Substitutions in a nanobody against a Prunus receptor-like kinase

The target was a putative LRR receptor-like serine/threonine-protein kinase from Prunus yedoensis var. nudiflora.

Target sequence, possibly a single domain: MEFLGIVCGHQHKRVTVLDLQSRQLKGRLSPHIGNLSFVRTLHLQNNSFSSNIPQEIGHLFRLRKLDLGNSFFSGDIPVNISLCSSLEYLGLVGNNLSGKLPAEIGSLSMLQVLYARTI

Starting nanobody, numbered sequentially along the chain: QVQLVESGGGLVQAGGTLKLSCAASGSIIDNYVLAWYRQAPGKQRELVASILSDGSTAYADSVKGRFTISKDNAENTLYLRMNSLKPEDTAVYYCKALRQESRGGGAYWGQGTQVTVSS

Computed backbone of the complex, before any changes:
Amino acid sequence: MEFLGIVCGHQHKRVTVLDLQSRQLKGRLSPHIGNLSFVRTLHLQNNSFSSNIPQEIGHLFRLRKLDLGNSFFSGDIPVNISLCSSLEYLGLVGNNLSGKLPAEIGSLSMLQVLYARTI
Amino acid sequence: QVQLVESGGGLVQAGGTLKLSCAASGSIIDNYVLAWYRQAPGKQRELVASILSDGSTAYADSVKGRFTISKDNAENTLYLRMNSLKPEDTAVYYCKALRQESRGGGAYWGQGTQVTVSS
Repeated sequence: MEFLGIVCGHQHKRVTVLDLQSRQLKGRLSPHIGNLSFVRTLHLQNNSFSSNIPQEIGHLFRLRKLDLGNSFFSGDIPVNISLCSSLEYLGLVGNNLSGKLPAEIGSLSMLQVLYARTI
Repeated sequence: QVQLVESGGGLVQAGGTLKLSCAASGSIIDNYVLAWYRQAPGKQRELVASILSDGSTAYADSVKGRFTISKDNAENTLYLRMNSLKPEDTAVYYCKALRQESRGGGAYWGQGTQVTVSS
């Protein structure tokens, strides 16, 4: 099931904080998440997503805090996360991610907290 | 509590070679994203290269094939070997270390070392 229905109501609104942690959400995190161009905080931790992290997360150039922990995300960490040039916090632990951190994460000059166990 | 001190900068002719060092007062062997950044006058600070604890690397397109990032765990030192230097490489070079599984405050920067490439 896509997360699309929850996000669609926000695509024309000025959302700066989207906190949906611990809401038992399931399905796919929609690529339309990248349309929330004003979002600074995206908290989706402690849910049951069944998808990859969409590459469109890289469109969120104002994003400061991203927490996707404990949510069963799969696949690779998208390299496009390195485009979130304002990012200060990145939480990825507790998922089924298949890959190593992309070394391009090093371009996130504002990053202060990286919570991503690699081994 | 990591202090980073860069060295090895200086004046060099175009086509020349320099090797920058970044000595760390605390261990940077495991669980750090290590990077070199540079900032030319009037420009934003930009990633030059990064290296993760697993040895994976990323490079800015402008330096690929000319620069090599490496680390020496026994010496607790990050390096940048710069070959085929161009005047466009003139900048202050900074070392950065970001702890991956940090709880609070894990990003550290050096004070910078000047590299000047004359034509």

All structures and binding outcomes here come from computed models of the complex, and none was measured.

In round 1, E101→S/G106→R/A107→K, all in the binder's CDR3 loop, made it bind worse in the prediction. S101 kept a backbone hydrogen bond with target L114 and added one with target A116, but lost the glutamate's salt bridge to target R117. G106 had bonded backbone to backbone with target Q112, which R106 only grazed. K107 still rested against Q112 and also bonded to the backbone of target S109. Elsewhere, binder D54 and Q100 gained contacts with target I119 and R117, respectively. The losses may have outweighed the gains, but no single substitution could be blamed. The starting design remained the incumbent, the best so far.

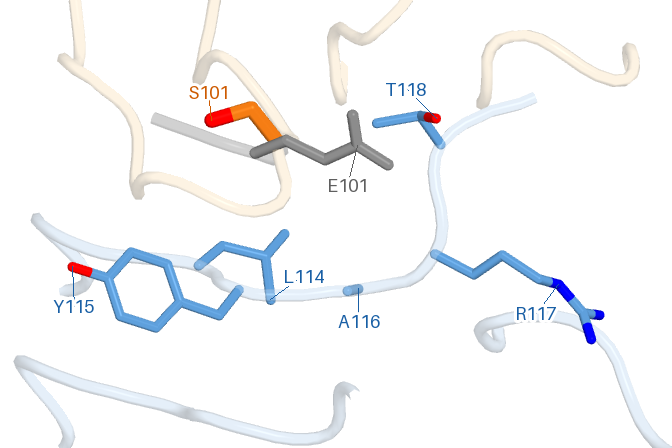
Binder E101→S is shown near target L114, A116 and R117, with the old side chain gray, the new one orange and target residues blue. Dashes in these pictures mark polar contacts in a single prediction; the text goes by what most predictions agree on, which may be fewer bonds.

The L52→I variant of round 2 was expected to bind on par with the incumbent. Both side chains at this CDR2 position lay against target L101 and A103, suggesting that this nonpolar patch accepted either branching pattern. Leucine stayed.

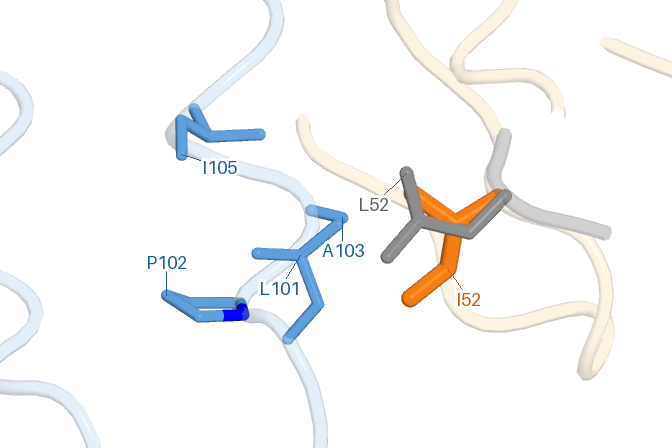
Binder L52→I is shown beside target L101, P102, A103 and I105.

In round 3's G105→S variant, the binder's predicted hold on the target was stronger. This CDR3 glycine had only brushed target Q112 and V113, whereas serine formed a hydrogen bond to Q112. A small hydroxyl-bearing side chain can meet a polar partner without demanding much room, which probably explained the gain. The variant became the incumbent.

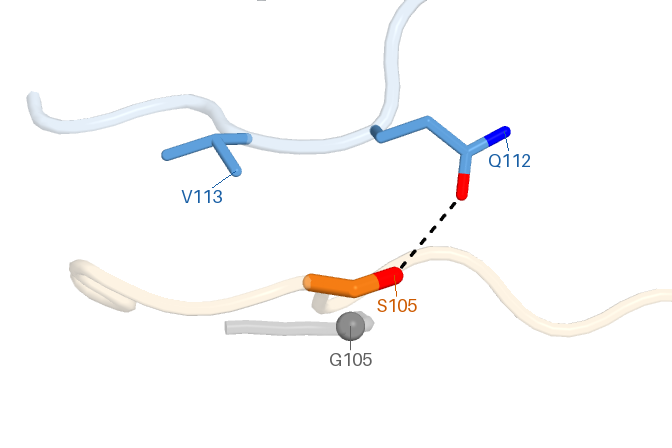
Binder G105→S is shown with target Q112 and V113.

Relative to the incumbent, A58→K in round 4 did not appreciably alter the modelled association. Lysine at this CDR2 position leaned on target A103 and E104, as alanine had. Despite their opposite charges, it formed no salt bridge with E104, so being next to an acid was apparently not enough. Alanine was kept.

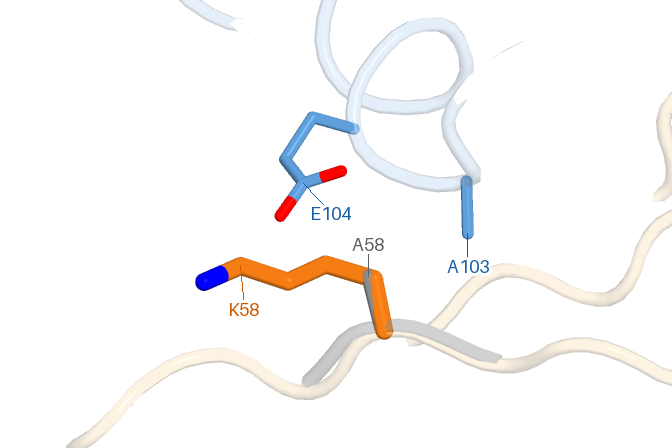
Binder A58→K is shown next to target A103 and E104.

Benchmarked against the incumbent, round 5's S102→T variant ranked about equally for predicted binding. Serine and threonine both made only glancing contact with target V113, L114 and Y115. The extra methyl group seemed to find little to do at this CDR3 position, and it was not adopted.

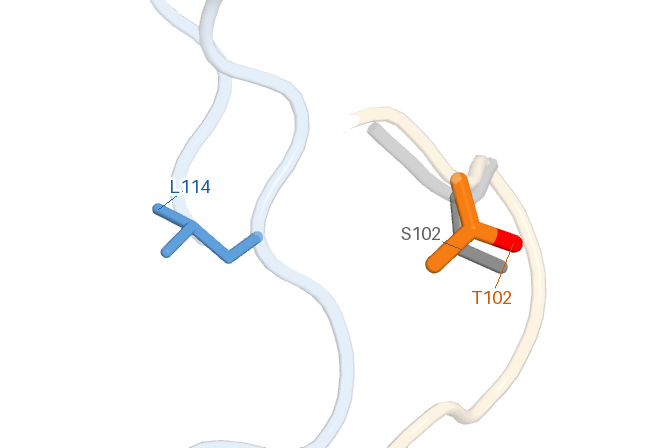
Binder S102→T is shown near target L114.

In round 6, the N31→Y/R103→V/S105→Q change was predicted to hurt binding. In CDR1, N31 had nestled against target T118 and hydrogen-bonded to it, while tyrosine found no consistent partner. In CDR3, R103 had lain against target Y115, which the shorter valine hardly reached. Q105 lost the serine's hydrogen bond to target Q112, although the backbone of binder A107 gained one to that residue. Each substitution gave something up, so the cost could not be assigned to any one of them. The incumbent stood.

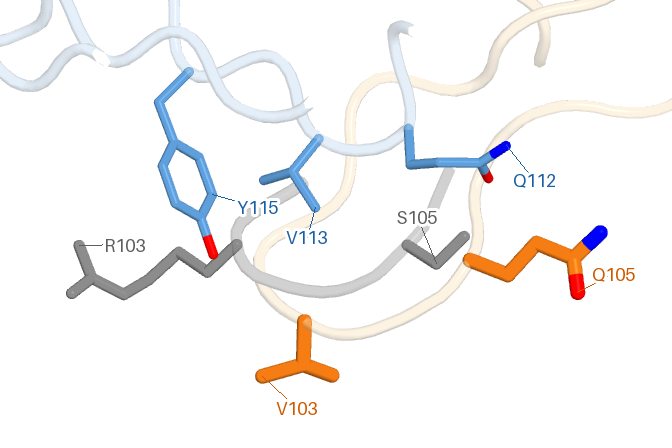
Binder R103→V/S105→Q is shown with target Q112, V113 and Y115.

With S102→N in round 7, the nanobody was computed to bind much as before. Asparagine skimmed target V113, L114 and Y115 just as serine did. Together with the threonine result, this suggested that modest polar side chains were interchangeable here. Serine stayed.

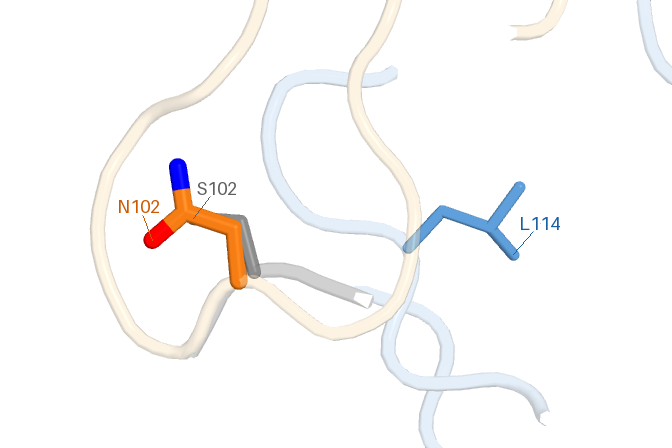
Binder S102→N is shown near target L114.

Round 8's S53→F/K96→L/A107→T variant was expected to bind far more weakly than the incumbent. Beforehand, S53 in CDR2 had grazed target T118, while in CDR3, K96 had hydrogen-bonded to the backbone of target L108 and S109 and A107 had rested on target Q112. The variant could not be placed reliably on the target, so its contacts were unknown. Leucine's side chain cannot donate hydrogen bonds, which made it a suspect, but this round did not separate the substitutions. All were dropped.

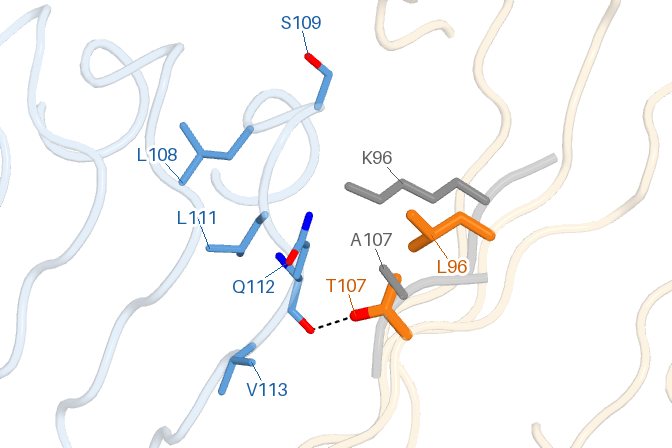
Binder K96→L/A107→T is shown with target L108, S109 and Q112.

In the K96→I variant of round 9, the binder's modelled hold was far weaker. Again no trustworthy arrangement of the complex emerged, and this time only the lysine had changed. Its long side chain ends in an ammonium group well suited to backbone carbonyls such as those of target L108 and S109. Neither isoleucine nor leucine offers that chemistry, so losing it plausibly contributed in the previous round too. K96 was retained.

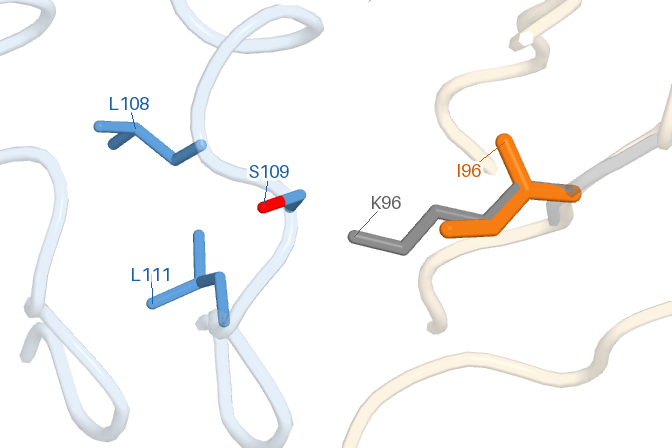
Binder K96→I, laid onto the earlier design's pose, is shown near target L108, S109 and L111.

Relative to the incumbent, L98→F in round 10 greatly weakened the predicted association. This CDR3 leucine had fitted against target L111, Q112 and L114, whereas the variant's position on the target was uncertain. Both residues are hydrophobic, so the likelier problem was shape: a larger, rigid ring may not fit where leucine did. The substitution was discarded.

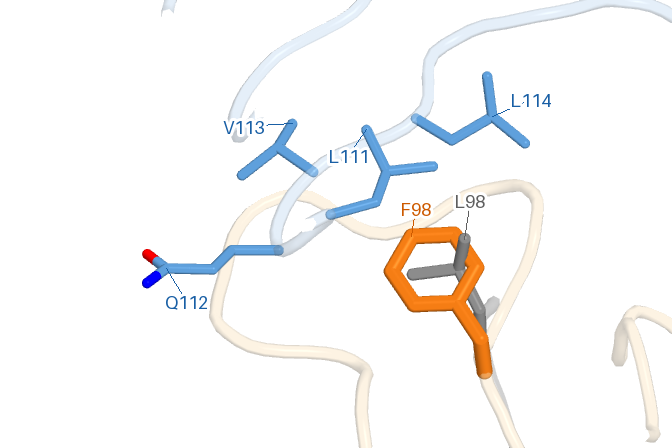
Binder L98→F is shown among target L111, Q112, V113 and L114.

Set against the incumbent, round 11's S50→E variant ranked far lower for computed binding. The CDR2 serine had hydrogen-bonded to the backbone of target A103, and glutamate bonded to that of target G106 instead. In the binder's framework, Y37 lost its hydrogen bonds to the backbone of target S107 and S109, and L47 came away from S107. A new backbone bond between binder A107 and target Q112 did not compensate. The longer, charged side chain probably disturbed the seating of the framework on this target loop. S50 stayed.

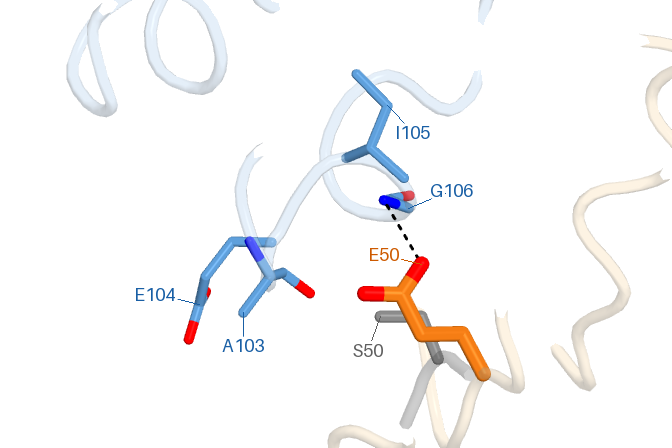
Binder S50→E is shown beside target A103, E104, I105 and G106.

In round 12, the E101→Y change helped predicted binding. In the incumbent's model, E101 had a backbone bond with target L114 and hydrogen bonds to target T118, rather than the salt bridge seen at the start. Tyrosine exchanged these for packing against target V93, Y115 and R117, with hydrogen bonds to Y115 and R117. Its broad ring and polar tip presumably suited this mixture of nonpolar and polar groups. The new incumbent carried G105→S/E101→Y.

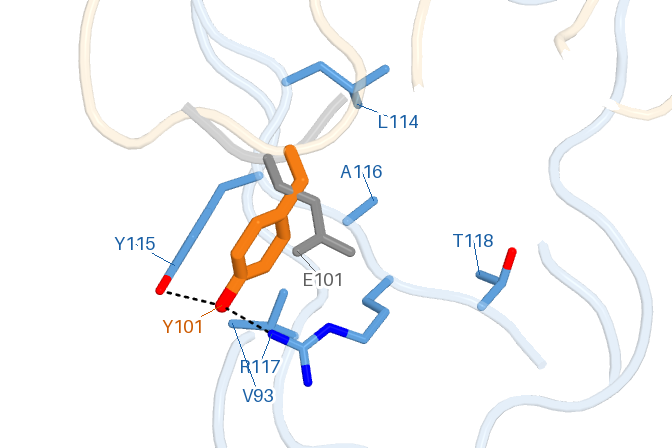
Binder E101→Y is shown with target V93, L114, Y115, R117 and T118.

In round 13, L98→S/R103→T/S105→N made the nanobody a far worse binder in the prediction. In the incumbent, L98 lay against target L111, Q112 and L114, R103 touched and hydrogen-bonded to target Y115, and S105 bonded to target Q112. No dependable placement was found for the variant. A small polar serine could have left the leucine's site underfilled, though the other substitutions may have shared the blame. None was kept.

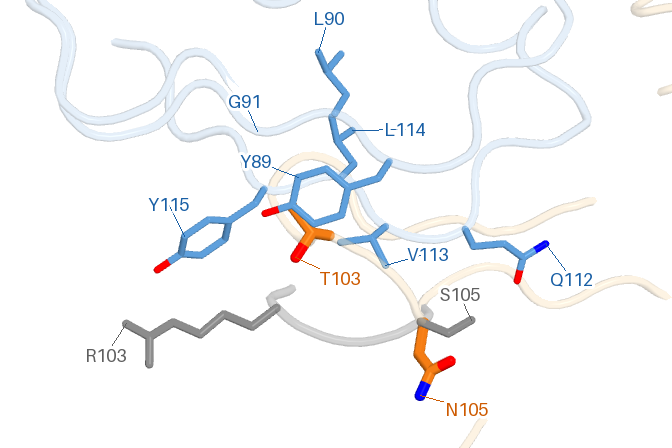
Binder R103→T/S105→N, overlaid on the earlier design's pose, is shown near target Q112, V113, L114 and Y115.

The G55→D variant of round 14 was expected to show binding on par with the incumbent. Neither residue at this CDR2 position made lasting contact with the target. Binder Y101 lost its hydrogen bond to target Y115 at no evident cost, a shift the local contacts did not explain. Glycine remained.

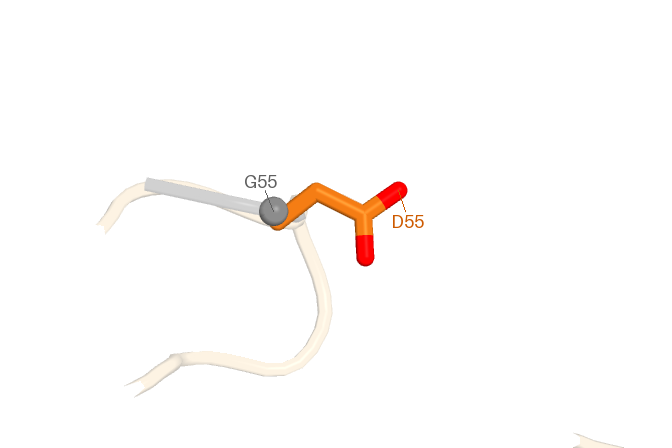
Binder G55→D is shown with no target residue close enough to be drawn.

In round 15's G104→E variant, the binder's predicted hold was essentially unchanged. Both residues at this CDR3 position stayed at the fringe of target Q112 and V113. Binder Y101 gained contact with target A116 but lost its hydrogen bonds to target Y115 and R117, hinting that the tyrosine's packing mattered more than those bonds. The incumbent was retained.

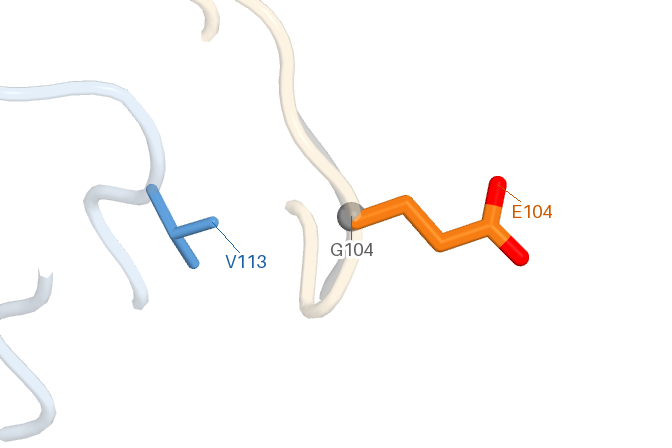
Binder G104→E is shown near target V113.

Relative to the incumbent, L52→I/Q100→I/Y101→N in round 16 strengthened the predicted association. I52 kept the leucine's contacts with target L101 and A103. In CDR3, Q100 had touched target L101 and L114 and shared a backbone bond with target A116, whereas I100 settled against target L114, A116 and T118. N101 gave up the tyrosine's contacts with target V93 and R117 and its bond to target Y115, but stayed against Y115 and hydrogen-bonded to the backbone of target L114 and A116.

The neighbouring residues adjusted too. Binder S102 traded a backbone bond with target L114 for one to target Y115, binder R103 let go of Y115, and binder S105 added packing against target Q112. Since L52→I alone had been neutral on an earlier design, the gain probably arose in CDR3, perhaps from nonpolar packing at 100 combined with backbone recognition at 101. Neither was tested alone. All three substitutions were carried forward.

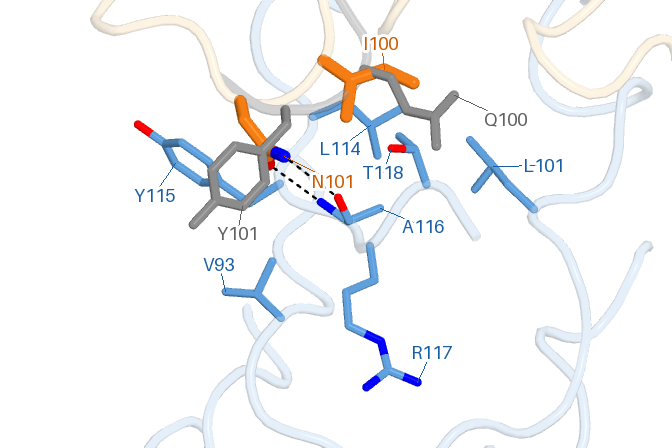
Binder Q100→I/Y101→N is shown with target V93, L101, L114, Y115, A116, R117 and T118.

The best design overall carried L52→I/Q100→I/E101→N/G105→S. It was predicted to bind far better than the starting nanobody, and its interface was modelled with confidence.

Final sequence: QVQLVESGGGLVQAGGTLKLSCAASGSIIDNYVLAWYRQAPGKQRELVASIISDGSTAYADSVKGRFTISKDNAENTLYLRMNSLKPEDTAVYYCKALRINSRGSGAYWGQGTQVTVSS

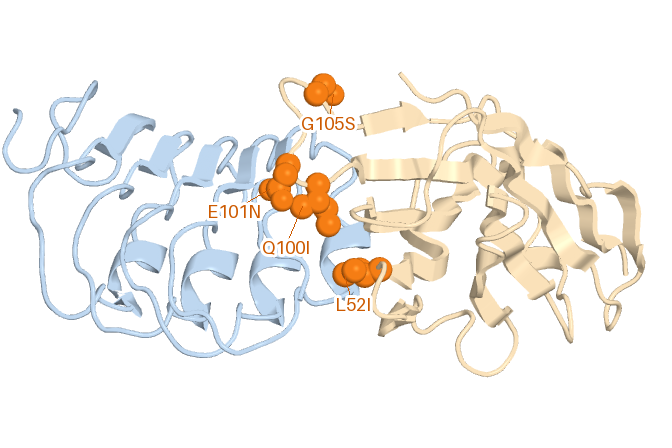
The whole final complex is shown with the target pale blue, the binder pale orange and the side chains that differ from the start as orange spheres.

The predictions favored a binder that satisfied the target's backbone from A103 to S109, using a small serine at binder position 50, tyrosine at 37 and lysine at 96. Binder V33, L47 and W109 packed alongside, though they, like Y37, were never varied. Along target L111 to T118, the favored binder had leucine at 98, a short hydrogen-bonding serine at 105, and isoleucine at 100 paired with asparagine at 101. Tyrosine at 101 also outperformed glutamate. Binder N31 and G106 made hydrogen bonds that looked worth preserving, although each was changed only in combination, and binder D54 formed a salt bridge with target K100 in the final model.

The substitutions tried singly at binder positions 52, 55, 58, 102 and 104 made little difference. The predictions argued most clearly against an aliphatic residue in place of K96, a bulky ring in place of L98, and a long acidic side chain in place of S50.